Nanobody variants against the ubiquinol-cytochrome c reductase iron-sulfur subunit

The target is the ubiquinol-cytochrome c reductase iron-sulfur subunit: MSEHNTHSESMAGSGSEGEPTRRDFLYLTAGMAGVVGAVSVAWPFIDQMRPDASTLALASIEVDVSALQPGMSLTVKWRGKPVFIRNRTDKEVEEAKGVPMAQLKDPQARNANVPEGAETSQATDLNRSAGKGKENWIVMIGSCTHLGCVPLGQAGEYGGWFCPCHGSVYDTAGRIRKGPAPENLHIPNYAFVTDSVIKIG

The starting binder is a nanobody, numbered sequentially along its chain: QVQLQESGGGLVQAGGSLRLSCAASGTTFRIDVMGWYRQAPGKEREFVATIHYDGSTYYADSVKGRFTISRDNAKNTVYLQMNSLKPEDTAVYYCAVFIFRDGQDEYWGQGTQVTVSS

Structure prediction before any mutation:
């Protein structure tokens, strides 16, 4: 009895199902607890789904965040935009909670997951986070609300995000604190579908 | 790959001046934004100034009126003239460039030390 059809993997030329070199990512997700990789290893997977061949990307994506320890971040591409996913440290959460609402330039949560009336709710750290039980998690569109440059993480005087194009500075909850950006970084529609998988869109 | 070559740092007395330079090479794409950033020991990196390809400039409040950013598009070189220097300006100054193609590509220099003694 020979090995059952070994999946003829060498002949497959299309899709994710037939690529031998793409199997490395499957093994990475399946077994490698010590993601040696840069969190950026996921980016090549997402690049194959890039909508440049089709101009409309309404697809949701699922992101495995099981390897993101406190203080780690991941950037994924969704609908042609970067999306920041961060497992914040306790210090980062405490810093954001300590900011009085009166000091915020934009007091609104800017969170697509909040019901319509509550969208006018205050930009508390809780309303910016993944909510109770997951307050360390924050998910934001990585597009500066001034003119759309990509903010740099763990940068700027508030330890959050820093947009290099015009000097906008966001705090650890992604709220605009200095510079010309008019709004907090926008939070897309997302949900934890398990404790370790986030669905965006 | 874009390479950045910074120069012009050093030690200077308060009230003095320094001029930083940063030359970018290794790209045929237009460099859309060139800028200077700084990091003092124990602090986060902060914005100092940027200049866009069209000549538009932006400054941090802490340096406005004292620092002047300029660029030479033919040489892909950005300059920072730092006048009326204060001890709080002491930091490692980083050059960065940003290229807008499909998204945002960013490249950083190794940094040059500026020390302002009182």

All structures and outcomes here are computed, so every statement about binding is a prediction and not a measurement.

The first variant, H52→Y in the binder's CDR2, scores below the starting design, our initial reference. Tyrosine offers a larger aromatic surface than histidine, but neither design settles into a dependable pose, so contacts cannot explain the drop.

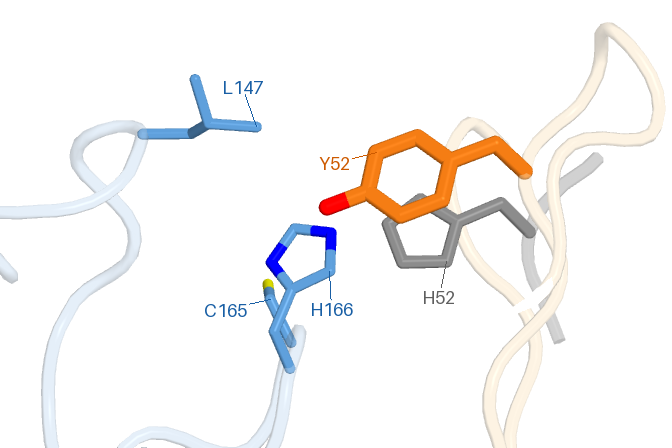
H52→Y beside target L147, C165 and H166, with the old side chain gray, the new one orange and target residues blue. Dashes in these pictures mark polar contacts in a single prediction; the description keeps to bonds found in a majority of the models.

V33→P + F100→W + E106→L comes out behind in the prediction. It puts a rigid proline in CDR1 and adds bulk and hydrophobicity to CDR3. The placement on the target remains uncertain, and no replacement can be judged separately.

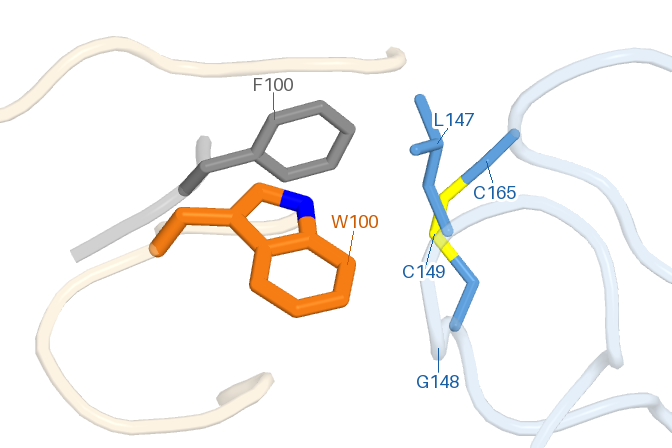
F100→W with target L147, G148, C149 and C165.

V33→L + S56→T + D105→L scores far above the start and becomes the reference. A credible pose now appears, with binder L33 in CDR1 resting against target C165. Leucine reaches farther than valine, which may help it meet this fairly nonpolar loop residue. Binder T56 in CDR2 and L105 in CDR3 make no lasting contact with the target. Position 33 is therefore the tempting explanation, but the other replacements could help indirectly, and all three are carried forward.

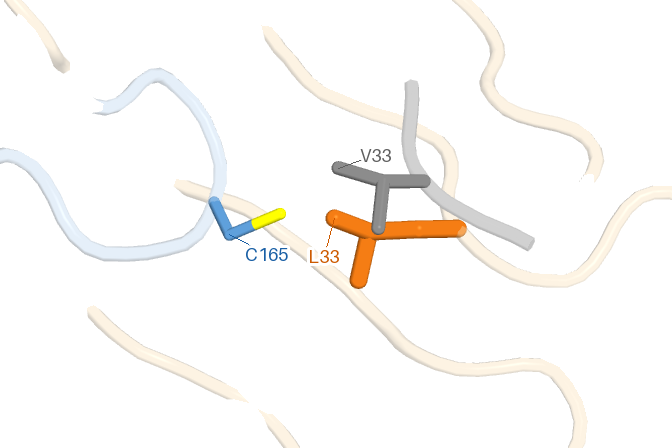
V33→L with target C165.

T50→I + Y58→F + F98→P underperforms by a wide margin in silico. In the reference, binder T50 in CDR2 hydrogen-bonds to the backbone of target C165, binder Y58 nearby lies against target H146 and H166, and binder F98 in CDR3 covers target P164. Isoleucine has no hydroxyl for that bond, phenylalanine lacks tyrosine's polar tip, and proline gives up an aromatic face. Any of these could explain why the pose becomes unreliable.

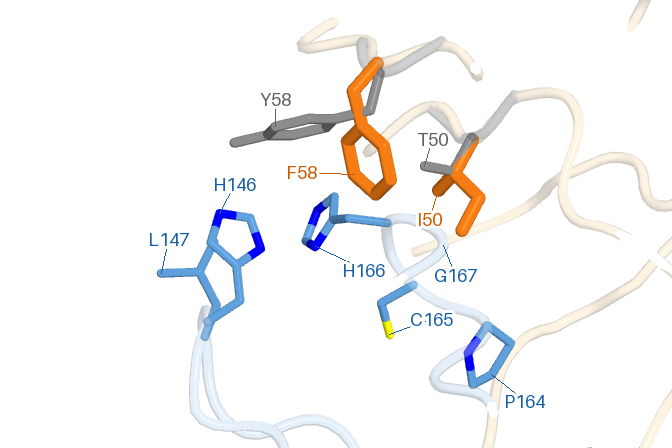
Y58→F and T50→I overlaid on the reference pose, near target H146, P164, C165 and H166.

Y58→L + F98→I + E106→P falls far behind the reference, with no trustworthy pose. Binder E106 in CDR3 only grazes target L152, so it has little contact to lose, although proline could distort the loop. The other replacements trade flat rings for branched chains, which may fit less well against the target's histidines and P164.

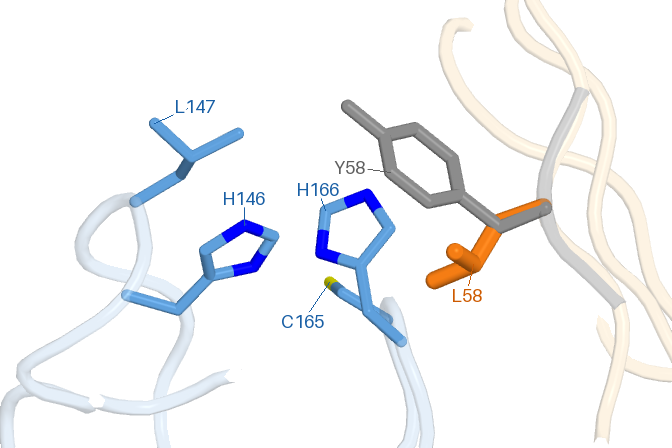
Y58→L overlaid on the reference pose, near target H146, L147, C165 and H166.

T50→V + Y58→F + F100→I scores far below the reference and has no dependable placement. Valine is nearly threonine's shape but cannot make its side-chain hydrogen bond. That would be a clean test on its own, but here Y58 also loses its hydroxyl, and CDR3 loses the F100 ring that sits against target C149 and C165.

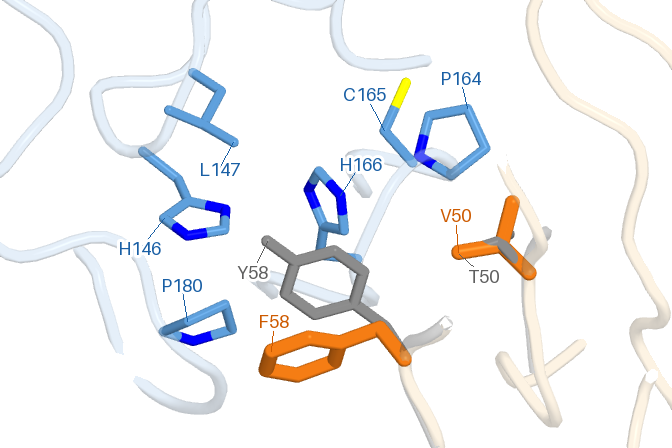
Y58→F and T50→V overlaid on the reference pose, near target H146, P164, C165 and H166.

D102→G, in CDR3, underperforms the reference in silico. Both residues merely brush target K77, and the pose shifts. Glycine removes a negative charge near a lysine and loosens the backbone. Either might matter, but such a faint contact does not settle the cause.

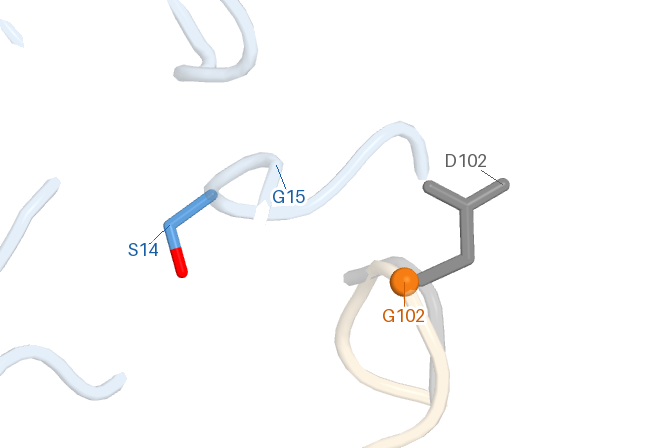
D102→G with target S14 and G15, the earlier binder overlaid on the new pose.

L33→V + L105→E + E106→I comes out far behind in the prediction. It restores the starting valine where leucine meets target C165 and returns an acid to binder position 105, and the pose is again uncertain. This supports the value of L33, L105 or both. Isoleucine might suit target L152, but its effect cannot be separated from the others.

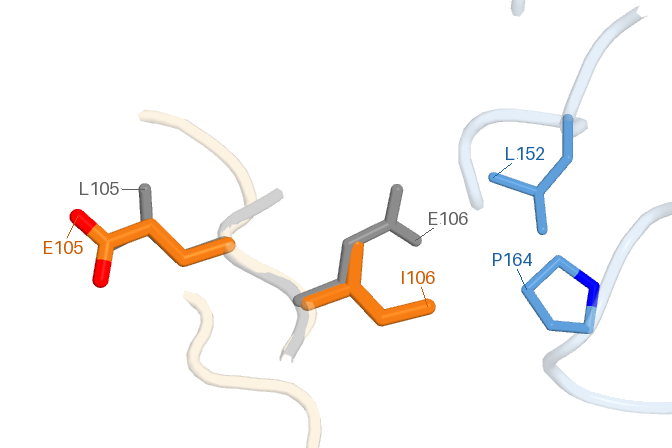
E106→I and L105→E overlaid on the reference pose, near target L152 and P164.

With T50→I + Y58→N + E106→D, the design scores far below the reference. The hydroxyl facing the target's C165 backbone goes, a small amide replaces the ring beside target H146 and H166, and position 106 stays acidic while getting shorter. No reliable pose remains to show which matters most.

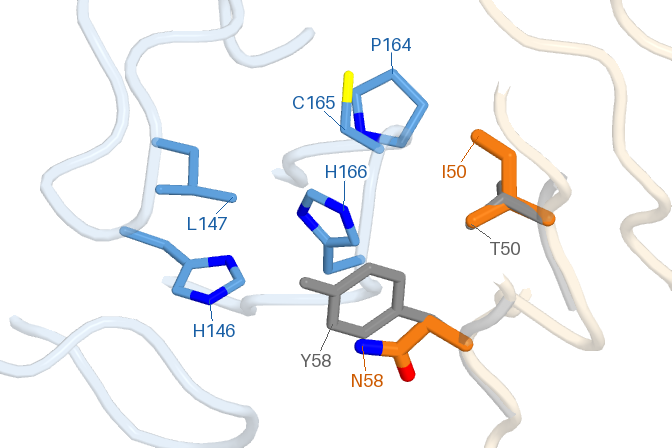
T50→I and Y58→N overlaid on the reference pose, near target H146, P164, C165 and H166.

E106→L far outperforms the reference in silico and takes its place. Where glutamate hardly reached target L152, leucine packs against it, plausibly because a nonpolar side chain can bury that surface without the cost of stripping water from a charge. The pose shifts too: binder F98 now meets target C165 as well as P164, while binder Y58 keeps H166 but leaves H146. This replacement was also in the second variant, which scored below the start, so a useful change can be hidden by its companions or its background.

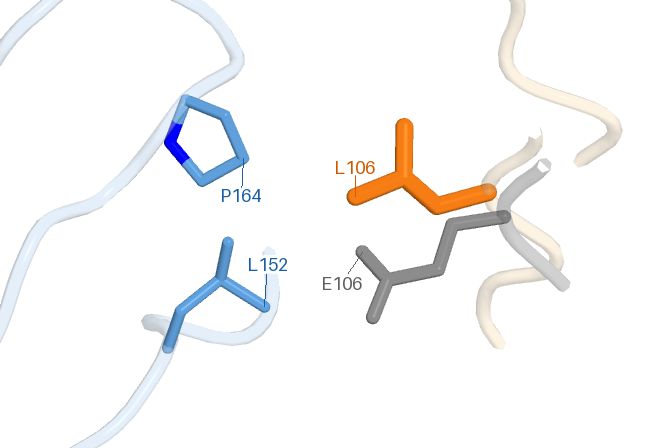
E106→L with target L152 and P164.

L33→I + Y58→F + F98→W scores far below this new reference, and its pose is uncertain. Each replacement looks conservative. Yet isoleucine branches closer to the backbone than the leucine on target C165, phenylalanine drops the hydroxyl from the ring beside target H166, and tryptophan needs more room over target P164 and C165. Staying within a chemical class does not guarantee a fit.

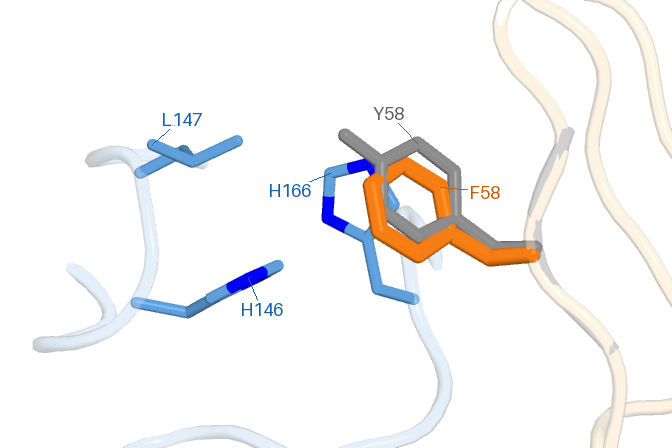
Y58→F overlaid on the reference pose, near target H146, L147 and H166.

L106→W comes out far behind in the prediction. The leucine that packs against target L152 becomes a broad, rigid indole, and the binder no longer docks convincingly. Since this is the only replacement, hydrophobicity alone is evidently not enough here, and size or shape probably matters too.

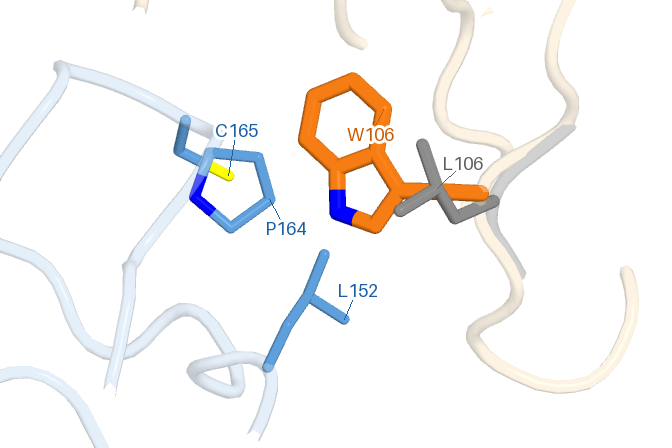
L106→W overlaid on the reference pose, near target L152, P164 and C165.

F29→S + Y53→R + F100→L underperforms heavily in silico, leaving no credible pose. Binder F29 in CDR1 and Y53 in CDR2 have no persistent target contact, whereas F100 lies against target C149 and C165. Losing that ring is the most direct explanation, though the other replacements could alter the shape of their loops.

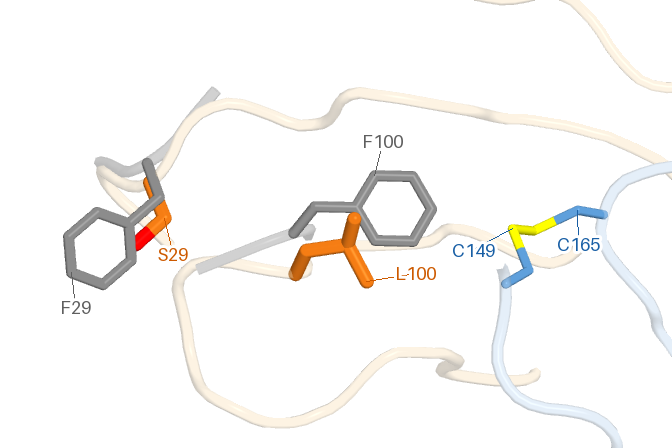
F100→L and F29→S overlaid on the reference pose, near target C149 and C165.

T50→N + Y58→F + F100→L scores far below the reference, again without a dependable pose. Asparagine can form hydrogen bonds, but its different reach may not suit the target's C165 backbone. The residues against target H166 and C149 change at the same time. Y58→F recurs in these large drops but never appears alone, so the need for its hydroxyl is unproven.

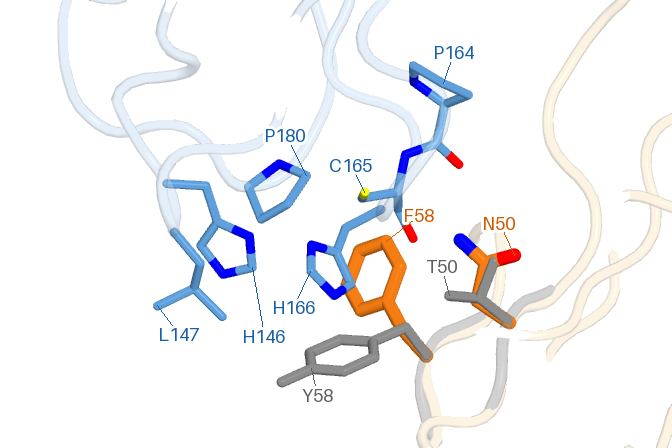
Y58→F and T50→N overlaid on the reference pose, near target H146, P164, C165 and H166.

L33→F + F98→Y + Q104→P lands far behind in the prediction, with uncertain placement. In the reference, binder Q104 in CDR3 packs against target V150 and hydrogen-bonds to its backbone. Proline cannot donate a hydrogen bond and constrains the loop, while the other replacements may crowd target P164 and C165.

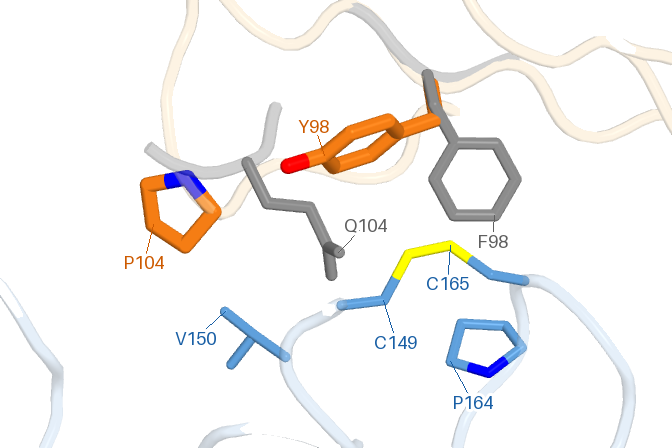
Q104→P and F98→Y overlaid on the reference pose, near target C149, V150, P164 and C165.

The best design overall carries V33→L + S56→T + D105→L + E106→L, scores far above the start and has a confidently predicted interface: QVQLQESGGGLVQAGGSLRLSCAASGTTFRIDLMGWYRQAPGKEREFVATIHYDGTTYYADSVKGRFTISRDNAKNTVYLQMNSLKPEDTAVYYCAVFIFRDGQLLYWGQGTQVTVSS

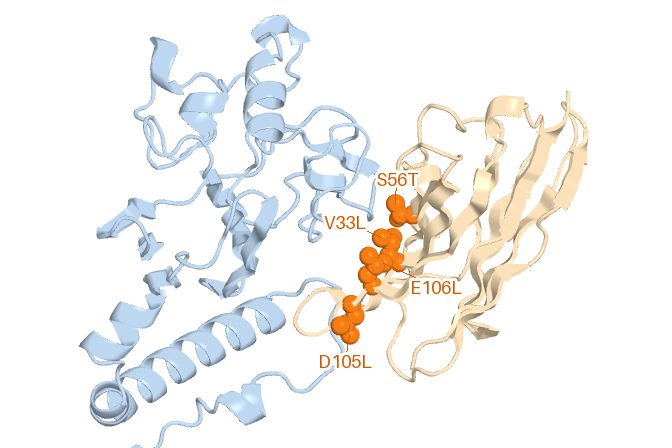
The final complex, with the target pale blue, the binder pale orange and side chains that differ from the start as orange spheres.

For this target, the predictions favor close, mostly nonpolar packing around its P164–H166 loop and the neighboring C149–L152 stretch. On the binder, that means leucine at 33 against C165, phenylalanines at 98 and 100 covering P164, C165 and C149, tyrosine at 58 against H166, and leucine at 106 against L152. Binder T50 and Q104 add hydrogen bonds to the target backbone at C165 and V150. The binder's framework contributes as well, though no variant tests it: Y37 packs on target F162 and P164 and bonds to the P164 backbone, F47 meets target F162, H166 and G167, and E44 touches target G156.

The best-supported preferences, from single replacements, are leucine over glutamate or tryptophan at binder position 106 and aspartate over glycine at 102. The rest come from combined changes and are less certain. They favor keeping T56 and L105, and argue against removing the hydrogen bonds at 50 and 104, reshaping the side chains at 33, 58, 98 and 100, or placing proline at the interface.